# Swapping side chains on a minibinder for an LXG domain protein

The target is an LXG domain-containing protein from Loigolactobacillus rennini.

Target sequence: MTQIDLQRRYLQCVTFMITKLKMYVQGFRDYYQHYQALPTGKAADAERQALAVNFQRSLMNFKKLIHRFQALEVPVQYQQQHKLLVSLYQTYVTSLTTLAAALTDQKETASVEALQQRCQQSLVQIRTGLTTAYQLKQAF

Starting binder: MKNFTEKELIKLMELIFEMDDESFKSLLAELGFSFFGDDDDDDDDDEKFKKKEDKVADVLKKFKKQKEDDDDD

The two are predicted to dock like this:
């Protein structure tokens, strides 16, 4: 495989990854919002449990996506930034895992909201990492 | 058999990255992506990953042409 072919294949994989990442982020947000919109009290416990199960299942699939990203053959000019992005994705997975457990355990609203905020903070770091690594939205 | 250049791929990434929710949902529908279970053919098989990449690139090329027409003066 030529160096140009490796660069092109890598960037195609990253484009796919960004598309899937955005899809998963929107899905996790939708599950969280639905969960938090349910009536308080035990009447909605079964629906909360079902949402938590679906959140966990989607998280398992998201971890597989991150694993594929980590396993990519990386051109030399992207190796440092790719390694950083993998680390940022793993931090986000950790935050999602903690949130998922809190949803399953039906932790109090304030605790769940704080965990969601940590997930959002991790996403900000991923957005910054992506724009830096691939020079998206050229600096002024 | 279309091969995007590095610059074209970065432009496609920018398009996806900045795409609003409504347009992005339309893109997902065009690609046949679903958050709710259609993604179980994301296994470790490198061939399947490459196959989905090609489909994504083809659809995004269509959206890139549409966006490029808006940007050209």
């Amino acid at each position: 495989m030529t160096q140009i072919d490796l660069q092109r294949r890598y960037l195609q994989c990253v484009t796919f990854m960004i598309t899937k990442l955005k899809m998963y982020v929107q899905g996790f947000r939708d599950y969280y919002q639905h969960y938090q919109a349910l009536p308080t009290g035990k009447a909605a416990d079964a629906e909360r449990q079902a949402l938590a199960v679906n959140f966990q299942r989607s998280l398992m699939n998201f971890k597989k996506l991150i694993h594929r990203f980590q396993a990519l053959e990386v051109p030399v000019q992207y190796q440092q930034q790719h390694k950083l992005l993998v680390s940022l994705y793993q931090t986000y997975v950790t935050s999602l895992t903690t949130l998922a457990a809190a949803l399953t355990d039906q932790k109090e609203t304030a605790s769940v909201e704080a965990l969601q905020q940590r997930c959002q903070q991790s996403l900000v770091q991923i957005r910054t990492g992506l724009t830096t690594a691939y020079q998206l939205k050229q600096a002024f | 058999m279309k091969n995007f250049t590095e610059k074209e791929l970065i432009k496609l990434m920018e398009l996806i990255f900045e795409m609003d929710d409504e347009s992005f949902k339309s893109l997902l529908a065009e690609l046949g992506f679903s958050f709710f279970g259609d993604d179980d053919d994301d296994d470790d098989d490198d061939e399947k990953f490459k196959k989905k990449e090609d489909k994504v690139a083809d659809v995004l090329k269509k959206f890139k042409k549409q966006k490029e027409d808006d940007d050209d003066d």

Every structure and binding outcome here is a computer prediction, and none has been measured.

## 1. What does K50L do on helix 3?

The binder's K50 has no steady contact with the target. With leucine in its place, predicted binding is essentially unchanged. L50 reaches the target's Q12, but resting against a polar side chain apparently adds little. The starting design remains the incumbent, the best so far and the base for the next swap.

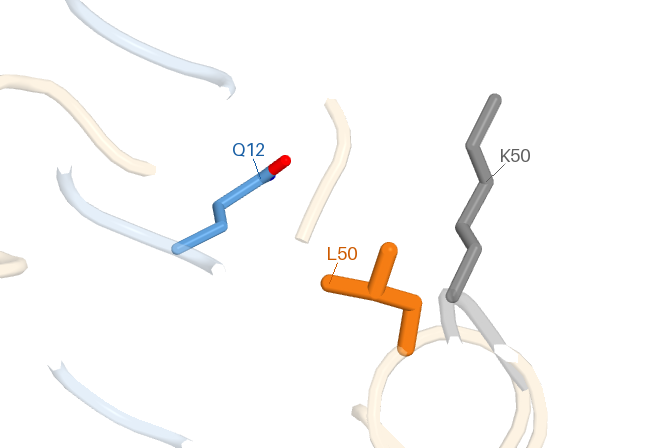
K50L beside target Q12, with the old binder laid onto the new pose, the old side chain gray, the new one orange and the target's residues blue. Dashes in these pictures mark polar contacts in a single prediction; the text counts only contacts that most of the models share.

## 2. How does E6P fare in helix 1?

The binder's E6 lies against target L11 and hydrogen-bonds to target Y78. The swap is predicted to improve binding, and E6P joins the incumbent.

P6 now rests on target Q7, while binder D46 gains a salt bridge to target R68. Proline often suits the first turn of a helix, so it may steady this end of the binder.

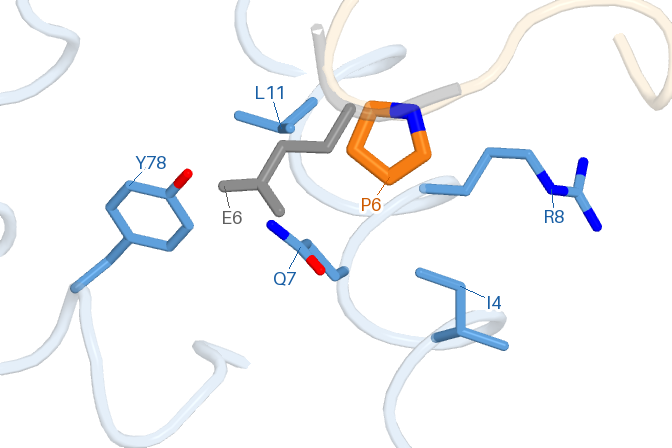
E6P among target I4, Q7, R8, L11 and Y78.

## 3. What comes of F17M?

Further along helix 1, F17 nestles against the target's R127, L130, L136, Q138 and F140. Methionine leaves predicted binding about the same, so the incumbent stands.

M17 keeps the contacts with R127, L130 and L136, while binder E53 loses touch with target C13. A flexible hydrophobic chain seems able to do the ring's main job.

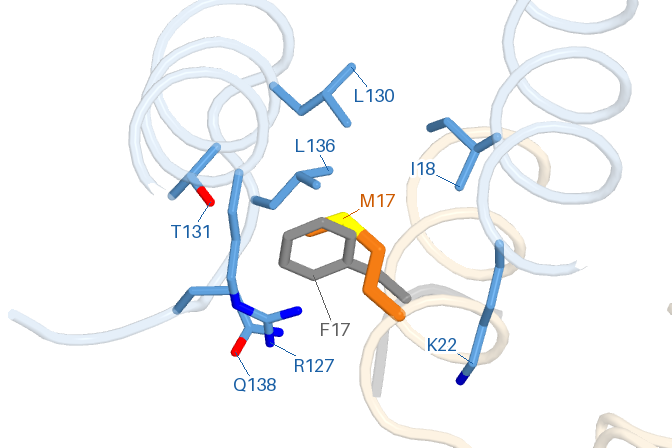
F17M with nearby target residues including R127, L130, L136 and Q138.

## 4. What is the effect of L31Q?

L31, in the binder's helix 2, only grazes target T19. This swap is expected to hurt and is dropped.

Q31 finds no steady partner. Binder I16 loses target T19, and binder F33 loses target F16 and K20, although binder L12 and K25 pick up target T15 and D30, respectively. The leucine may position its neighbors, a role that needs little direct contact.

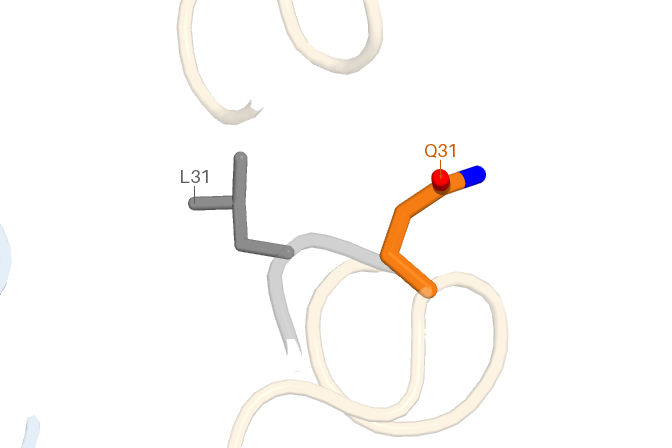
L31Q with the old binder laid onto the new pose and no target residue near enough to draw.

## 5. What does a hydroxyl change in F36Y?

The binder's loop residue F36 leans on target Y31. With tyrosine, predicted binding is stronger, and F36Y is carried forward alongside E6P.

Y36 keeps the Y31 contact and adds a hydrogen bond to target D30. The likely benefit is that the ring's packing survives while its hydroxyl finds a nearby acceptor.

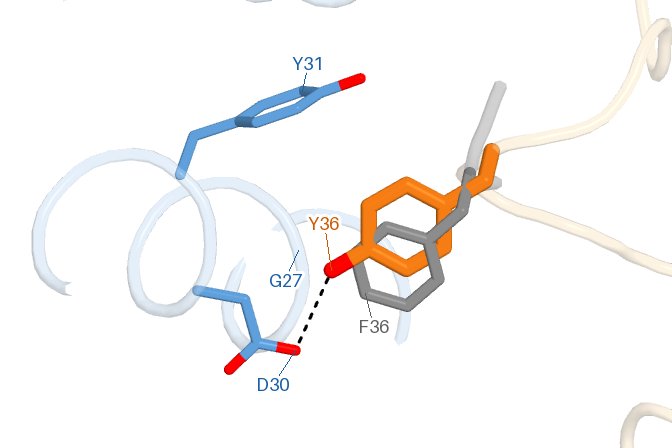
F36Y next to target G27, D30 and Y31.

## 6. How does the loop respond to F35Q+D41S?

Binder F35 sits among the target's M23, Y24, G27, F28, Y31 and S58, and binder D41 forms a salt bridge with target K20. The pair is predicted to impair binding and is not kept.

Neither new residue holds a steady contact, though binder F33 gains target M23. Taking a ring out of an aromatic patch is the more plausible cost, but this step does not separate the swaps.

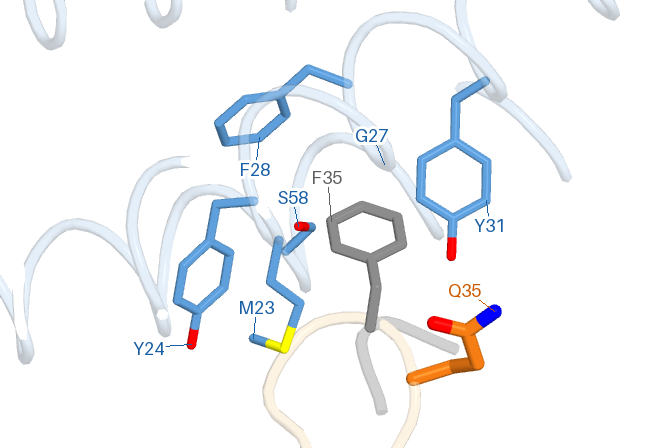
F35Q amid target M23, Y24, G27, F28, Y31 and S58.

## 7. Where does I16V+E53Q lead?

In helix 1, I16 touches target I18 and T19, and its backbone hydrogen-bonds to target K22. In helix 3, E53 meets target R9, C13 and F16, forming a salt bridge with R9. Together the swaps are predicted to stabilize the complex, and both enter the incumbent.

V16 keeps the same partners. Q53 retains C13 and F16 but gives up R9, and binder F49 gains contact with C13. These changes do not clearly explain the gain, and neither swap can claim it alone.

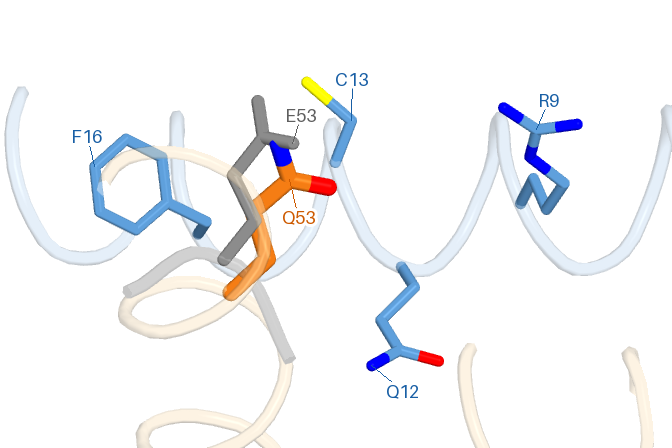
E53Q near target R9, Q12, C13 and F16.

## 8. What happens with P6R+D46N?

In the incumbent, P6 fits against target I4, Q7 and L11, while D46 in helix 3 pairs with target R68. Predicted binding is far weaker after these swaps, so both are discarded.

The binder shifts, leaving its R6 on target L11 and its N46 on target F16. Binder V16, E18 and F35 lose target I18, A139 and Y24, respectively. Placing arginine near the target's positive R8, breaking the salt bridge, or both could be responsible.

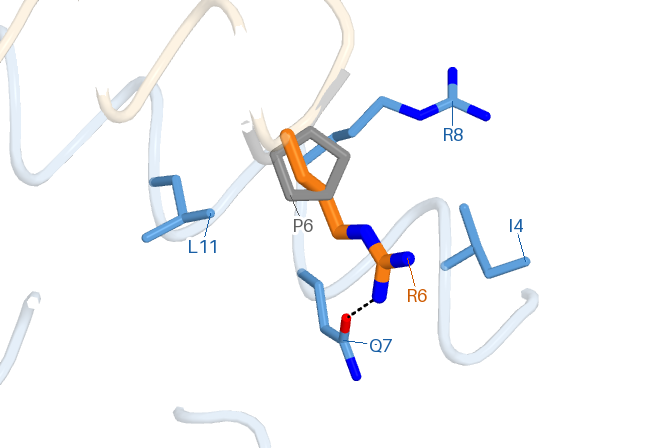
P6R beside target I4, Q7, R8 and L11.

## 9. How does helix 1 take I10H+E14K?

Binder I10 brushes target L11, Y78, Y134 and L136. Binder E14 lies on target L136 and K137 and hydrogen-bonds to the K137 backbone. The pair is expected to hurt severely, and the incumbent stays.

The variant has no reliable pose from which to read contacts. Lysine cannot accept a hydrogen bond as glutamate does, and histidine may be too polar for its surroundings, so either could contribute.

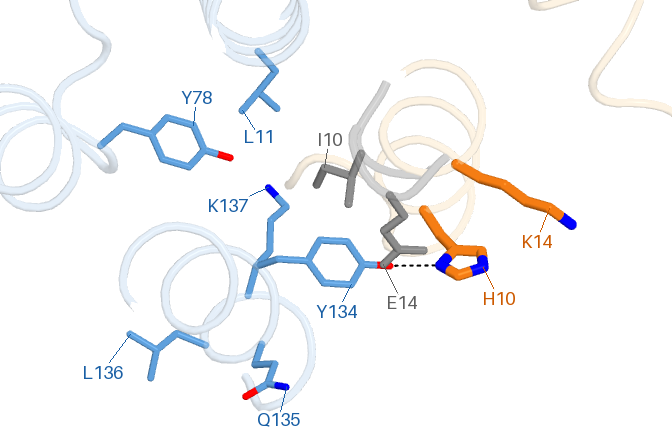
I10H+E14K with target L11, Y78, Y134, Q135, L136 and K137.

## 10. What does a longer acid do in D39E?

The incumbent's loop residue D39 has no lasting target contact. Predicted binding holds level with glutamate, and the swap is not adopted.

E39 just reaches target K20, while binder E18 loses target A139. A glancing contact from a probably mobile, acidic loop seems to be worth little.

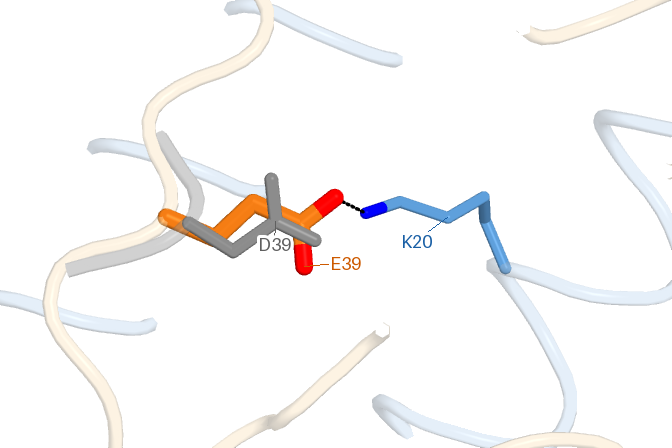
D39E near target K20.

## 11. What follows from P6V+L27N?

Binder P6 contacts target I4, Q7 and L11, and L27 in the binder's helix 2 skims target T19. Predicted binding is sharply reduced, so the pair is set aside.

V6 keeps Q7 and L11 but not I4, and N27 has no steady partner. Binder M13 loses target T15, and binder D21 and F24 both lose target Q26. The cause could be the missing proline, looser packing around helix 2, or both.

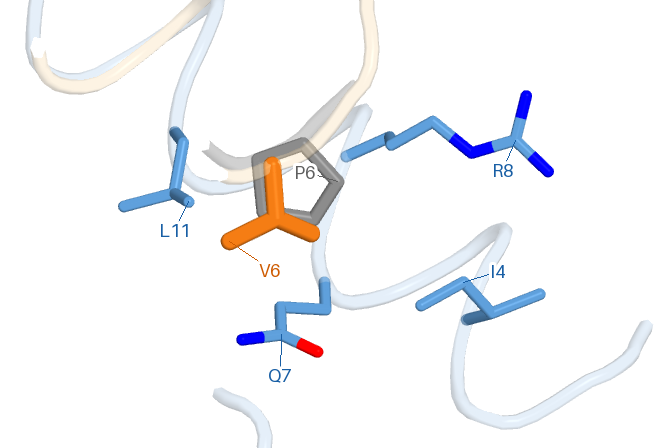
P6V among target I4, Q7, R8 and L11.

## 12. How does D41Y play out?

Binder D41 makes the loop's salt bridge to target K20. Tyrosine makes no appreciable difference to predicted binding, and the incumbent is retained.

Y41 settles against target N61 instead. Either this compensates or the bridge contributes little, and the latter would point to F35Q as the main cost in step 6.

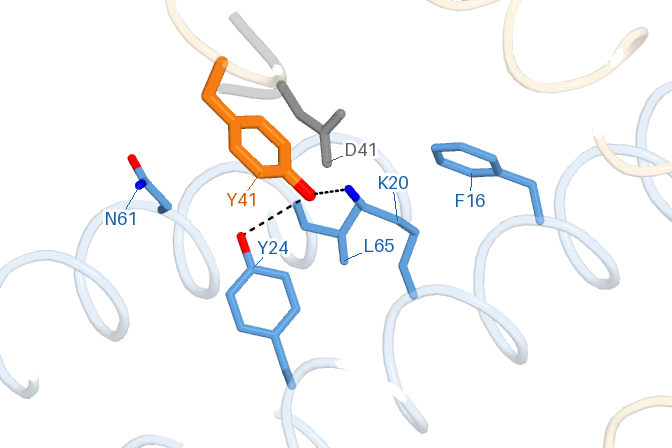
D41Y with target F16, K20, Y24, N61 and L65.

## 13. What results from D21E+F33R?

D21 in helix 2 hydrogen-bonds to target Q26, and the binder's loop residue F33 rests on target F16 and K20. These swaps are predicted to destabilize the complex greatly and are left behind.

No dependable pose emerges. Arginine would bring a positive charge close to K20 and remove aromatic packing, a plausible cause, although the longer acid at position 21 may share the blame.

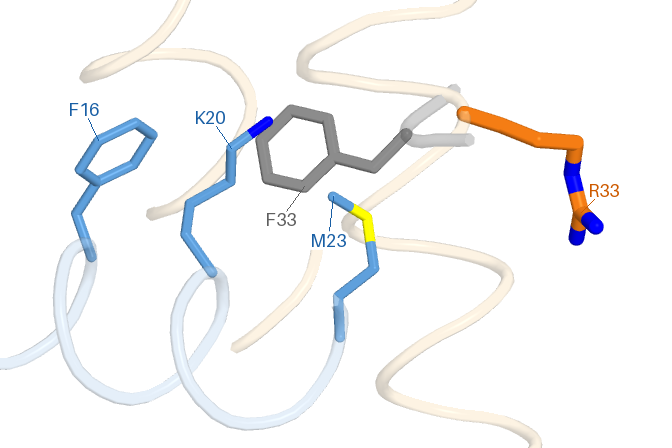
F33R near target F16, K20 and M23, with the variant laid onto the earlier design's pose.

## 14. What about M13K+F33M?

M13 in helix 1 is surrounded by the target's L11, V14, T15, I18, Y134 and L136, while binder F33 touches target F16 and K20. Predicted binding is much weaker, and neither swap is kept.

The binder cannot be placed with confidence. Burying lysine's charge in a largely hydrophobic pocket is probably costly, but F33M is not tested alone and may also matter.

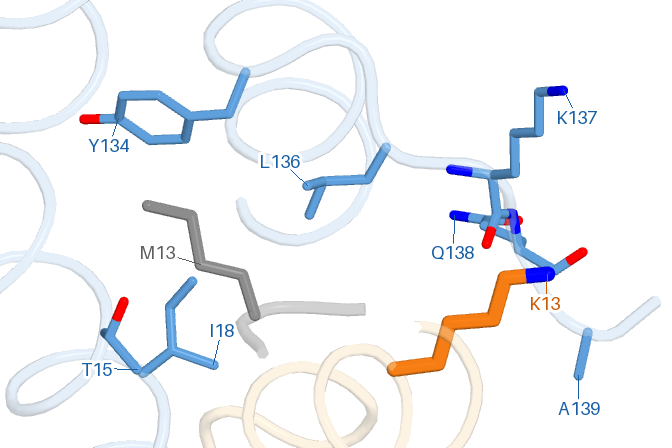
M13K laid onto the earlier design's pose, near target residues including T15, I18, Y134 and L136.

## 15. How does F17E+L31G turn out?

Binder F17 lies against target R127, L130 and L136, and binder L31 lightly touches target T19. The combination is predicted to impair binding heavily, leaving the incumbent in place.

Again the pose is too uncertain to interpret. Glutamate lacks the hydrophobic character that phenylalanine and methionine share. Glycine may loosen helix 2, at a position where glutamine is already expected to hurt.

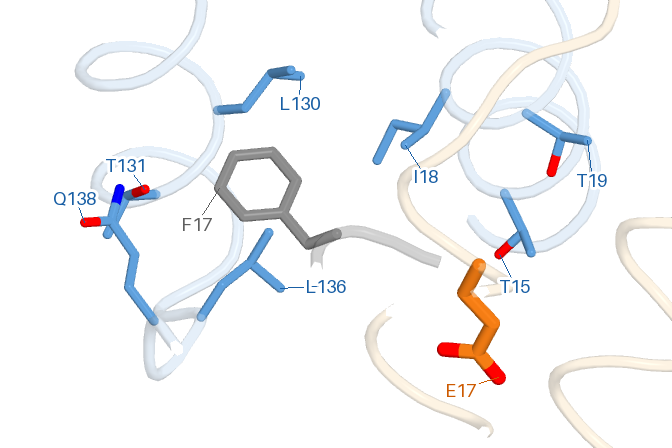
F17E laid onto the earlier design's pose, near target residues including I18, L130 and L136.

## 16. What does N3K+F49W change?

Near the binder's start, N3 makes faint contact with target R8. In helix 3, F49 sits against target C13, F16 and R68. Predicted binding is about unchanged, so the pair is not taken up.

K3 puts a like charge near R8, and W49 trades C13 for target L65 while keeping F16 and R68. Binder D41 gains a backbone hydrogen bond to R68, and binder E18 loses target A139. The swaps may each be neutral, or their effects may cancel.

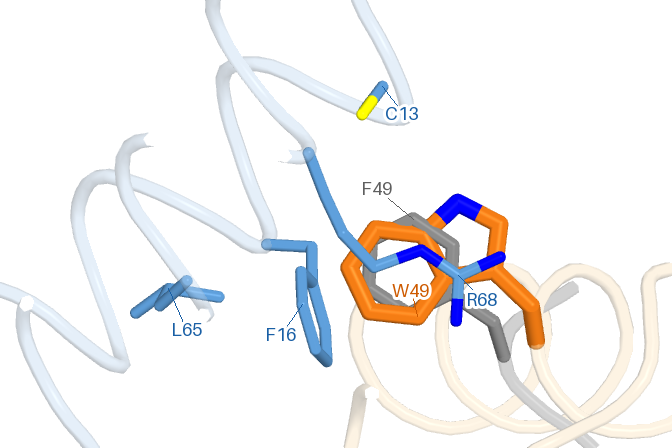
F49W beside target C13, F16, L65 and R68.

## 17. What is the outcome of F24Q+S34L?

F24 in helix 2 spans the target's T19, K22, M23 and Q26, while the binder's loop residue S34 grazes M23. Predicted binding falls steeply, and the incumbent holds.

The pose shifts, with Q24 retaining only K22 and L34 landing on target Q12. Some contacts form elsewhere, but binder F17 loses target L130 and binder F33 loses target F16 and K20. Removing the ring may unseat helix 2, though S34L could also drive the move.

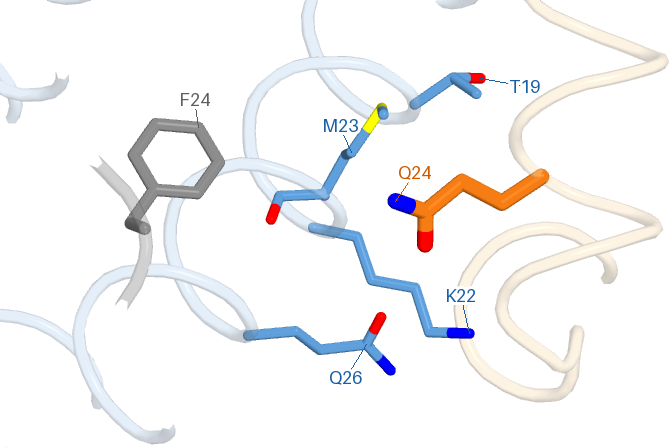
F24Q with target T19, K22, M23 and Q26, the old binder laid onto the new pose.

## The resulting design

The best design carries E6P+I16V+F36Y+E53Q. Its predicted binding is far stronger than the starting binder's, and its interface is modelled with confidence.

Final sequence: MKNFTPKELIKLMELVFEMDDESFKSLLAELGFSFYGDDDDDDDDDEKFKKKQDKVADVLKKFKKQKEDDDDD

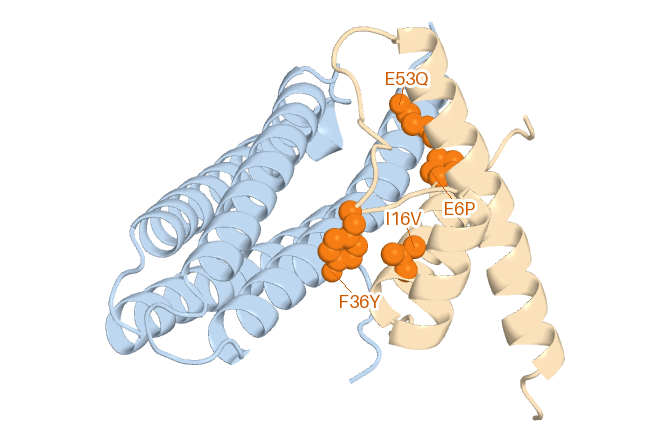
The final complex, with the target pale blue, the binder pale orange and the side chains changed by E6P+I16V+F36Y+E53Q as orange spheres.

## What this target wants from a binder

The predictions favor hydrophobic anchors spread across the binder. On helix 1, M13 fills the pocket around target L11, I18 and L136, and position 17 takes phenylalanine or methionine against target L130 and L136. Binder F24 covers target T19 and M23, binder F35 occupies the aromatic patch at target Y24, F28 and Y31, and binder F33 and F49 meet target F16. Polar or charged replacements at 13, 17, 24, 33 and 35 all accompany weaker predicted binding, though always with a second swap.

The clearest individual gains come from proline at binder position 6 and tyrosine at 36, whose hydroxyl reaches target D30. Valine at 16 and glutamine at 53 are favored as a pair. Binder positions 39, 41 and 50 tolerate the single swaps tried without benefit, so a new contact is not necessarily a gain.

The predictions also favor keeping the binder's L31, despite its slight contact, and more tentatively its I10, E14 and L27. Above all, they argue against putting charged or strongly polar side chains where the binder meets the target's hydrophobic patches.